# Changing a minibinder against a UspA domain protein

The starting design is a 70-residue minibinder that lays its second strand alongside a strand of the target, a UspA domain-containing protein from a Chloroflexota bacterium.

Target: MTNIFRTDKQSTNPKTNKIIVGISGSYLDDGLVEKALEIADDQTEICMLYVIIIPKSKALDIEDEKSFSRAENVLKKLETKFKNKINIYGEIIQSRHAGAAIIEIADINNPSLLLIGANENLNSDFIIGSNASYILKNTTYPTLIYKK

Starting design: VLELDFDVLLVRPTEGDGAPTYTVEAEDAETGRDREPIVFEAELLPSGRFRVLSSSDPDVSAELRLELAR

Co-folded model of the target and the binder:
């Protein structure tokens, strides 16, 4: 039985190159994921991050089944559409503010790129674009603003 | 004044003293592309517009309107 030599190159912990994509259930979601896939290579992990907004009148850890199911359905639809792409996954978090949540997750993961939409959902009563502006003011990471 | 109609902005914060600055690459939606992206350095104003500090195109000297908040 002979010893097998291994190099340090094979034994090192590879750094994950991570892209975070802000997903909201909007018409921009498909284009955002497509842009991330255009940028990604075999060493890239794509996190599709969906933030459920919890109003201040409710506990932050509330279990709202309808909100969670909606987020899961959005992410599952995207995962199915891009199924044969490696290193893509969805994550759901709850927060008071989507832009702040994205920055917080970025600070934990140290991504090489954030991808966010310039506009939010146009078919609802909402604040348009405030999350993108917040992210730009607070990001220390390269940030791609996708408008369509 | 230059009005820009871009579909993609790649924004990189730069380090420095004083007000935050950014390097911005602006790209046309038709990315099979007949031209290179416009690259400029800017400040982000409270309005969500960029104030251009320098540009690779010497004719770019106006604030860019970025439709982030509406």
């Amino acid at each position: 039985m002979t010893n097998i030599f291994r190099t340090d190159k094979q034994s090192t912990n590879p750094k994950t190159n991570k892209i975070i994509v802000g997903i909201s259930g909007s018409y921009l979601d498909d284009g955002l994921v497509e842009k991330a896939l255009e940028i990604a290579d075999d060493q890239t992990e794509i996190c599709m991050l969906y933030v459920i907004i919890i109003p201040k009148s409710k506990a932050l850890d509330i279990e709202d089944e309808k909100s969670f199911s909606r987020a899961e359905n959005v992410l599952k639809k995207l995962e199915t559409k891009f199924k044969n792409k490696i290193n893509i996954y969805g994550e759901i978090i709850q927060s008071r503010h989507a832009g702040a949540a994205i920055i917080e997750i970025a600070d934990i993961n140290n991504p090489s790129l954030l991808l966010i939409g310039a506009n939010e959902n146009l078919n609802s009563d909402f604040i348009i674009g405030s999350n993108a502006s917040y992210i730009l003011k607070n990001t220390t990471y390269p940030t791609l603003i996708y408008k369509k | 004044v230059l009005e820009l109609d871009f579909d993609v902005l790649l924004v990189r914060p730069t380090e420095g003293d004083g007000a935050p600055t950014y390097t911005v690459e602006a790209e046309d939606a038709e990315t099979g592309r007949d031209r290179e992206p416009i690259v400029f350095e800017a400040e982000l104003l409270p309005s969500g517009r960029f104030r251009v500090l320098s540009s690779s195109d010497p004719d770019v000297s106006a604030e860019l309107r970025l439709e982030l908040a509406r």

Binder Asp7, Leu9 and Val11 form backbone hydrogen bonds with target Lys147, Ile145 and Thr143, respectively. Binder Val11, Tyr22 and Leu44 meet the target's helical Leu136. All structures and binding changes here are a computational model's predictions, not observations. Each design is compared with its parent, the best design so far.

## Valine in place of Leu68

Problem: Binder Leu68, in a loop, only grazes target Ile128, Gly129 and Ser130. What does the shorter valine do?

Solution: The design ranks about level, so the parent stays. The pose shifts and Val68 brushes target Lys147, apparently trading one marginal contact for another.

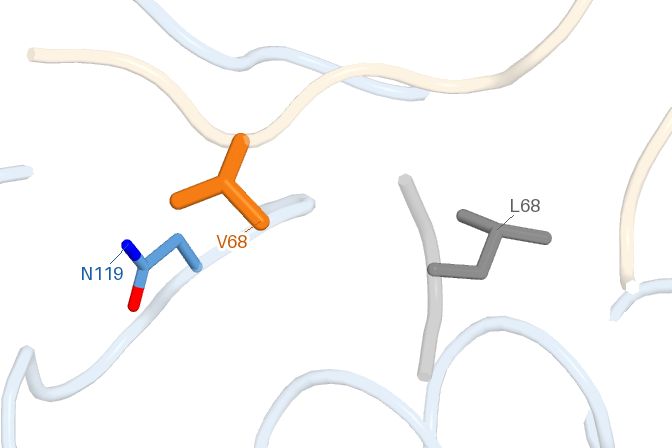
Valine in place of Leu68 near target Asn119, with the old binder overlaid on the new pose (old side chain gray, new orange, target residues blue). These views use one predicted model apiece and draw its polar contacts as dashes; a bond that most other predictions lack is treated as absent in the text.

## Lysine in place of Tyr22

Problem: Binder Tyr22, on the third strand, hydrogen-bonds to the backbone of target Leu136. Can lysine stand in?

Solution: This design ranks worse and has no reliable pose. A flexible, charged side chain may suit this hydrophobic spot less than a ring.

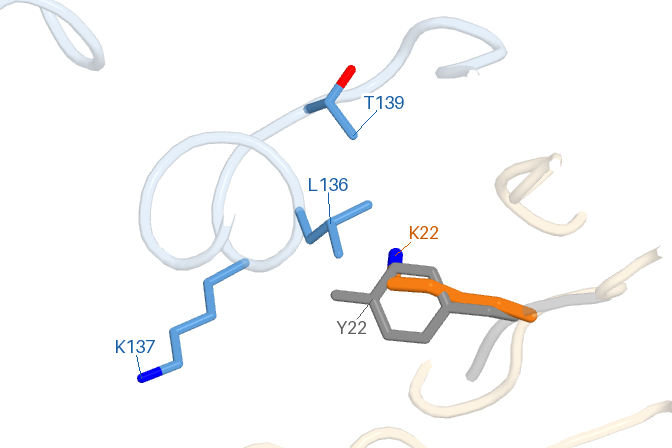
Lysine in place of Tyr22, with target Leu136, Lys137 and Thr139.

## Tyrosine in place of Leu68, phenylalanine in place of Ala69

Problem: Binder Leu68 skims the target, and neighboring Ala69 makes no steady contact. What do two aromatic rings bring?

Solution: The design comes out far ahead in the prediction and becomes the parent. Tyr68 only grazes target Lys147 and Phe69 finds no steady partner, so their contacts do not explain the gain. In the shifted pose, binder Leu9 packs against target Leu136 and binder Val11 against target Thr143, while binder Tyr22 loses its hydrogen bond.

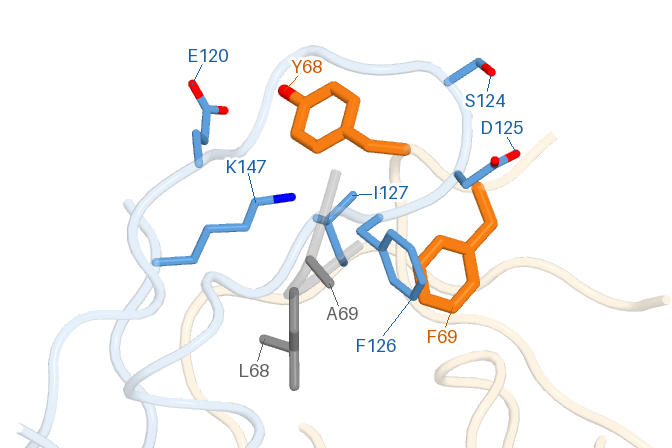
Tyrosine and phenylalanine in place of Leu68 and Ala69, near target Phe126, Ile127 and Lys147.

## Phenylalanine in place of Glu27, aspartate in place of Glu67

Problem: In the binder's loops, Glu27 forms a salt bridge with target Lys148, and Glu67 brushes target Lys147. How do a ring and a shorter acid fare?

Solution: They rank worse. Neither keeps a steady contact, and the pose shifts, breaking binder Asp5's salt bridge with target Lys147. Lost charge pairing may be the cost.

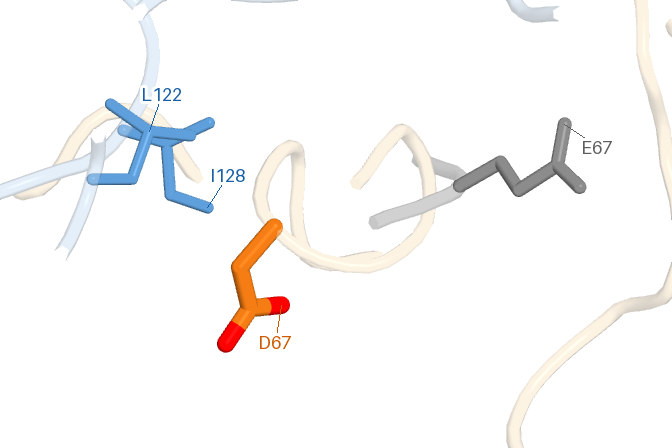
Aspartate in place of Glu67, with target Leu122 and Ile128.

## Tyrosine in place of Val11, aspartate in place of Leu44

Problem: Binder Val11 rests against target Leu136 and Thr143, and Leu44, on the fourth strand, against target Leu136 and Lys137. Is there room for a ring and a charge?

Solution: The pair falls far behind in the prediction, with no dependable pose. Crowding, or an acid against leucine, could be responsible.

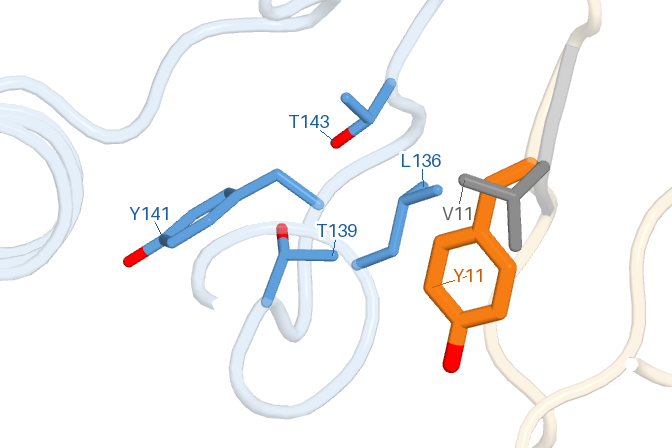
Tyrosine in place of Val11, with target Leu136, Tyr141 and Thr143.

## Asparagine in place of Asp7

Problem: Binder Asp7 bonds backbone to backbone with target Lys147 and lies against target Lys148. What happens with a neutral amide?

Solution: The design ranks better and is the new parent. Asn7 keeps those contacts and adds a backbone hydrogen bond with target Lys148, probably extending the strand pairing.

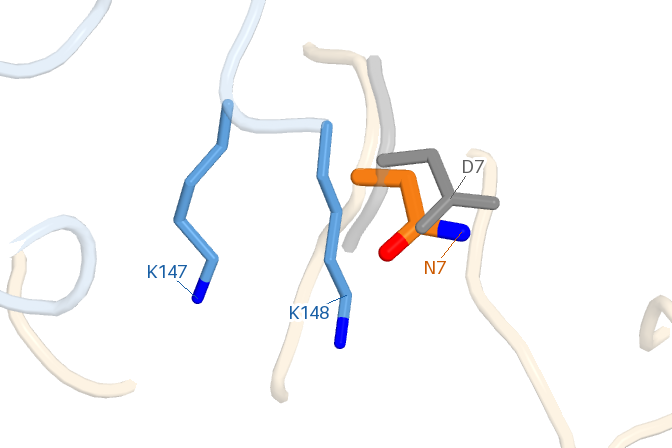
Asparagine in place of Asp7, with target Lys147 and Lys148.

## Glutamine in place of Phe6, valine in place of Leu9

Problem: Binder Phe6, in the loop before the pairing strand, packs against and hydrogen-bonds with target Lys147. Binder Leu9 contacts target Leu136 and Ile145. Will glutamine and valine serve?

Solution: The design ranks far worse, and its placement is uncertain. Both changes remove hydrophobic surface, a plausible cause.

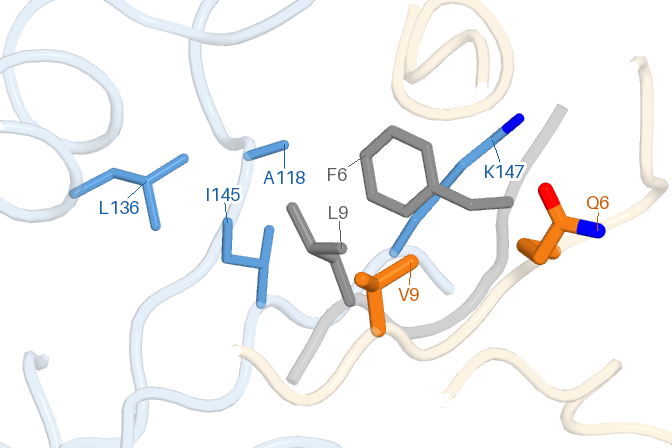
Glutamine and valine in place of Phe6 and Leu9, with target Leu136, Ile145 and Lys147.

## Tyrosine in place of Phe6, isoleucine in place of Tyr22

Problem: Binder Phe6 leans on target Lys147, while Tyr22 now just grazes target Leu136. What follows from tyrosine and isoleucine there?

Solution: This pair comes out far behind in the prediction. Tyr6 scarcely reaches target Lys147, Ile22 has no steady contact, and the shifted pose loses binder Asn7's bond to target Lys148. The added hydroxyl may fit poorly, though its effect is not isolated.

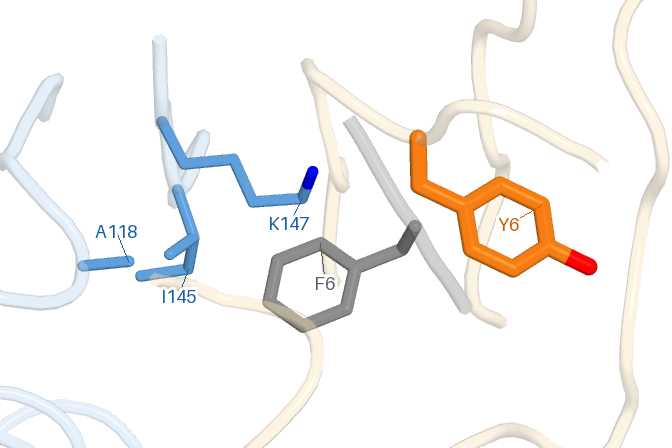
Tyrosine in place of Phe6, with target Ala118, Ile145 and Lys147.

## Glutamate in place of Ala29, glycine in place of Tyr68

Problem: Binder Ala29, in a loop, has no steady target contact. In this parent, Tyr68 packs against target Phe126 and shares a backbone bond with target Ile128. How do glutamate and glycine compare?

Solution: The design ranks better, and both changes carry forward. Glu29 makes no steady contact, and Gly68 keeps the backbone bond. Binder Phe6 now packs against target Phe126, perhaps using room the tyrosine vacates, though either change could contribute.

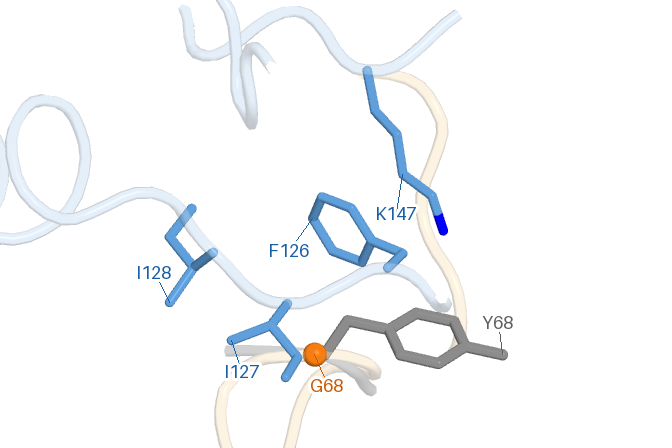
Glycine in place of Tyr68, with target Phe126, Ile128 and Lys147.

## Valine in place of Phe6 and of Leu44

Problem: Binder Phe6 contacts target Phe126 and Lys147, and Leu44 lightly touches target Leu136 and Lys137. Are smaller side chains enough?

Solution: The design ranks far worse. Val44 packs against target Lys137, but Val6 only brushes target Lys147, and the shifted pose loses binder Gly68's backbone bond. Valine may be too short to replace the ring.

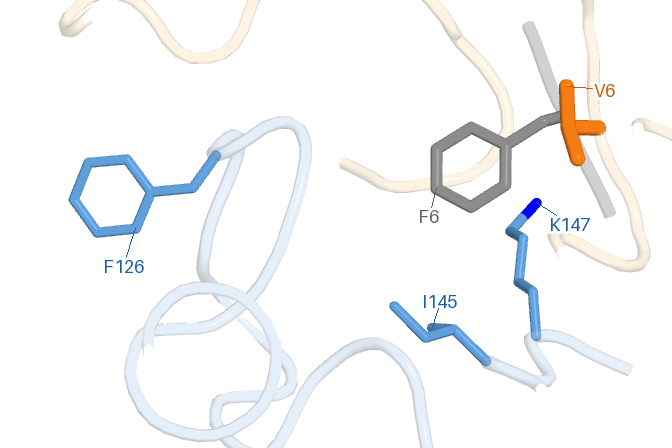
Valine in place of Phe6, with target Phe126, Ile145 and Lys147.

## Tyrosine in place of Val8, phenylalanine in place of Leu9

Problem: On the pairing strand, binder Val8 meets target Leu144, and Leu9 meets target Leu136. What do larger rings do?

Solution: They land far behind in the prediction. Tyr8 adds packing with target Lys35 and Tyr146, and Phe9 with target Ile145, yet binder Phe6 leaves target Phe126. The extra bulk may displace a more useful contact.

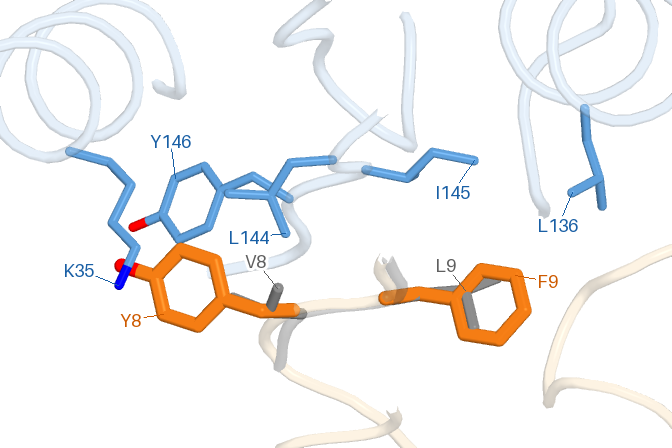
Tyrosine and phenylalanine in place of Val8 and Leu9, with target Lys35, Leu136, Leu144, Ile145 and Tyr146.

## Tyrosine in place of Val8, isoleucine in place of Pro13

Problem: Binder Val8 rests on target Leu144, and Pro13, just past the strand, on target Thr139, Thr140 and Tyr141. Can tyrosine and isoleucine fill these roles?

Solution: The design ranks far worse, with no convincing pose. Bulk at position 8 or the loss of proline's rigidity may be responsible.

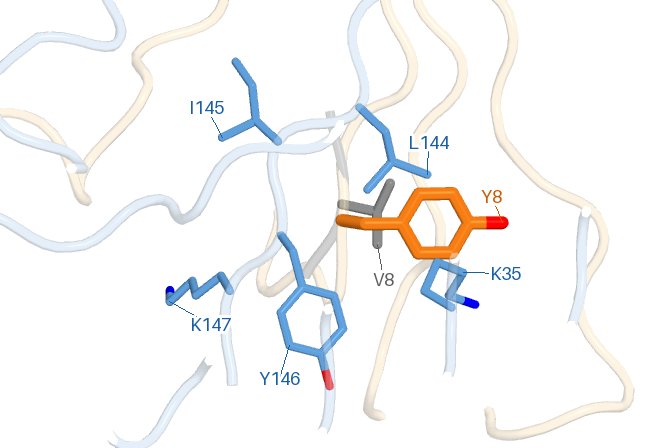
Tyrosine in place of Val8, with target Lys35, Leu144 and Tyr146.

## Glutamate in place of Phe6

Problem: Binder Phe6 lies against target Phe126 and Lys147. How does an acid fare beside that lysine?

Solution: This single change comes out far behind in the prediction and leaves the pose unresolved. The site appears to need nonpolar packing more than an opposite charge.

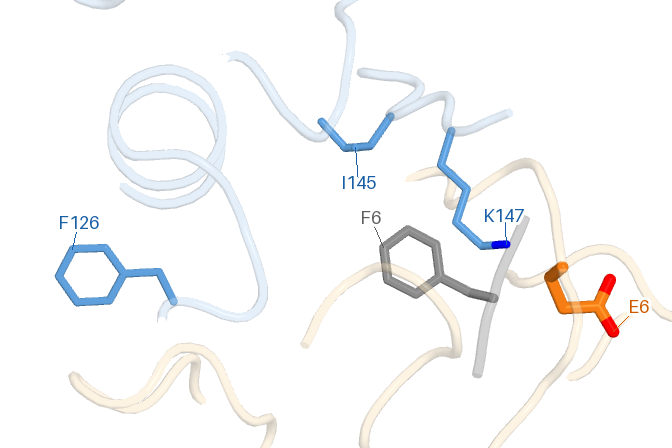
Glutamate in place of Phe6, with target Phe126, Ile145 and Lys147.

## Glycine in place of Asp5

Problem: Binder Asp5, in a loop, forms a salt bridge with target Lys147. What if its side chain goes?

Solution: The design ranks far worse. Gly5 has no steady contact, and the shifted pose loses binder Phe6's packing and Asn7's bond to target Lys148. The salt bridge probably anchors this segment, which glycine may also loosen.

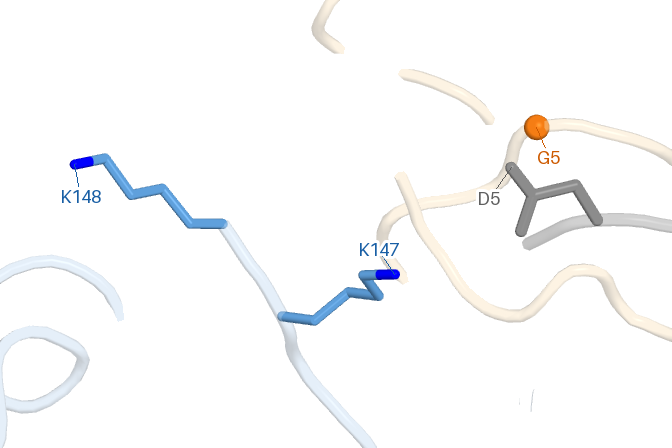
Glycine in place of Asp5, with target Lys147 and Lys148.

## Aspartate in place of Asn7, leucine in place of Phe69

Problem: Binder Asn7 pairs with the backbone of target Lys147 and Lys148, and Phe69 now packs against target Ile128 and Leu136. How do aspartate and leucine compare?

Solution: They fall far behind in the prediction. The pose shifts, Asp7 lacks the bond to target Lys148, and Leu69 has no steady contact. Both losses plausibly matter.

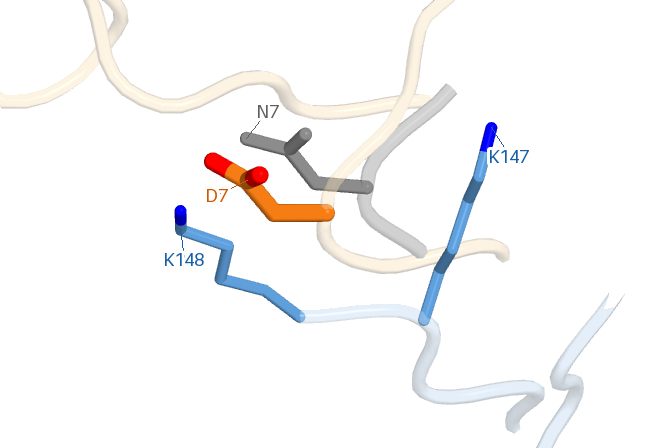
Aspartate in place of Asn7, with target Lys147 and Lys148.

## Phenylalanine in place of Leu9, valine in place of Pro13

Problem: Binder Leu9 contacts target Leu136, and Pro13 contacts the target loop from Thr139 to Tyr141. Will other hydrophobic residues do?

Solution: The design ranks far worse and gives no trustworthy pose. Shape may matter here as well as hydrophobicity.

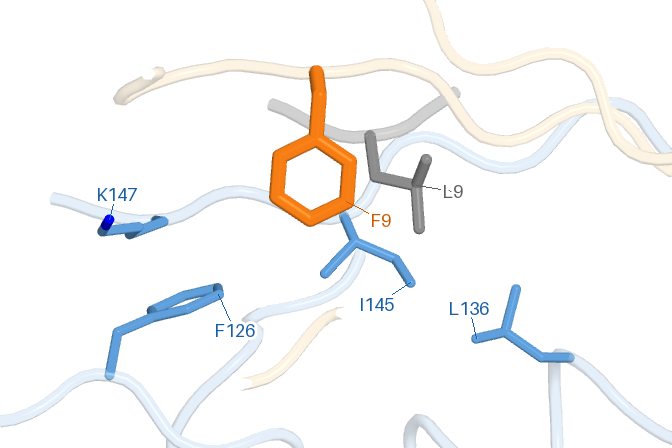
Phenylalanine in place of Leu9, with target Phe126, Leu136 and Ile145.

## Glutamate in place of Asn7, valine in place of Gly68

Problem: Binder Asn7 bonds to the backbone of target Lys147 and Lys148, and Gly68 to that of target Ile128. What do larger side chains change?

Solution: The design comes out far behind in the prediction. Glu7 packs against target Tyr146 and Lys148 but loses the latter's backbone bond, while Val68 loses its bond to target Ile128. Reduced backbone pairing is a likely cause.

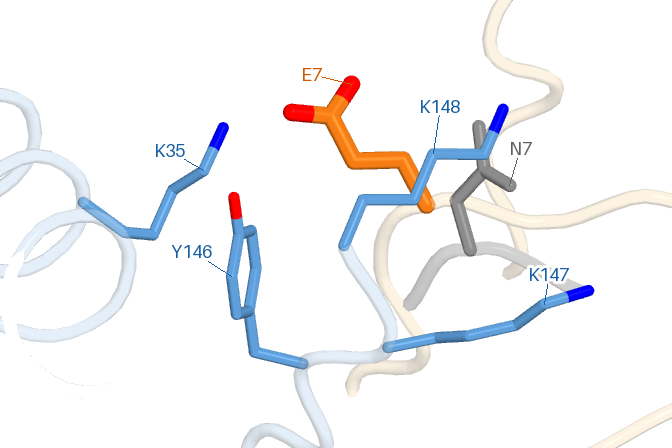
Glutamate in place of Asn7, with target Tyr146, Lys147 and Lys148.

## Methionine in place of Leu9, arginine in place of Gly68

Problem: Binder Leu9 packs against target Leu136, and Gly68 hydrogen-bonds with target Ile128. Can long, flexible side chains fit?

Solution: This pair ranks far worse. In a shifted pose, Met9 trades target Leu136 for Phe126 and Ile145, and Arg68 has no steady contact. Either may unsettle the packing.

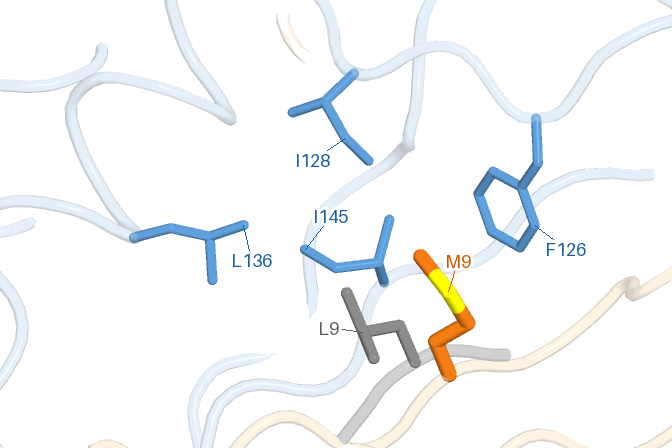
Methionine in place of Leu9, with target Phe126, Leu136 and Ile145.

## Histidine in place of Leu9, arginine in place of Glu67

Problem: Binder Leu9 sits against target Leu136, while Glu67 grazes target Phe126 and Lys147. What do a polar ring and a reversed charge do?

Solution: The design ranks far worse, with no settled pose. Histidine may suit the hydrophobic patch poorly, and arginine may repel the lysine.

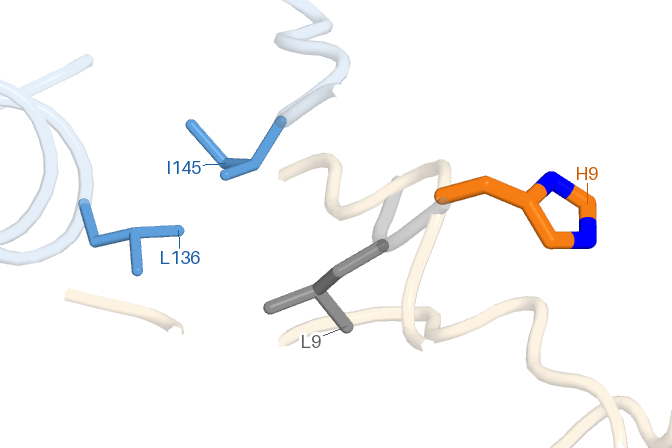
Histidine in place of Leu9, laid onto the earlier design's pose, with target Leu136 and Ile145.

## The resulting design

The best design carries Asn7, Glu29, Gly68 and Phe69. It ranks far better than the start, and its interface is predicted with confidence.

Final sequence: VLELDFNVLLVRPTEGDGAPTYTVEAEDEETGRDREPIVFEAELLPSGRFRVLSSSDPDVSAELRLEGFR

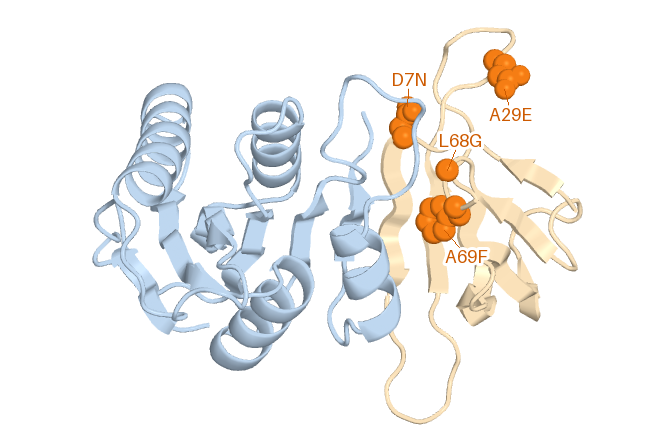
The final complex, with the target pale blue, the binder pale orange and side chains that differ from the start as orange spheres.

## What this target wants from a binder

The predictions favor a binder strand that pairs with the target backbone from Thr143 to Lys148. Binder Val8, Leu9, Leu10 and Val11 supply aliphatic packing around target Leu136, Thr143 and Leu144, and Pro13 covers the adjoining loop. Rings at positions 8, 9 and 11 rank far worse, though always alongside another change.

The clearest preferences, supported by single changes, are at binder positions 5 to 7: aspartate to pair with target Lys147, phenylalanine to pack against target Phe126 and Lys147, and asparagine to extend the backbone pairing. Less directly, the predictions favor binder Gly68, bonded to target Ile128, and Phe69, against target Ile128 and Leu136.

They disfavor removing the acid at position 5, placing acids at 6 or 7 merely because lysines are near, and adding bulk that gains contacts while disturbing existing ones.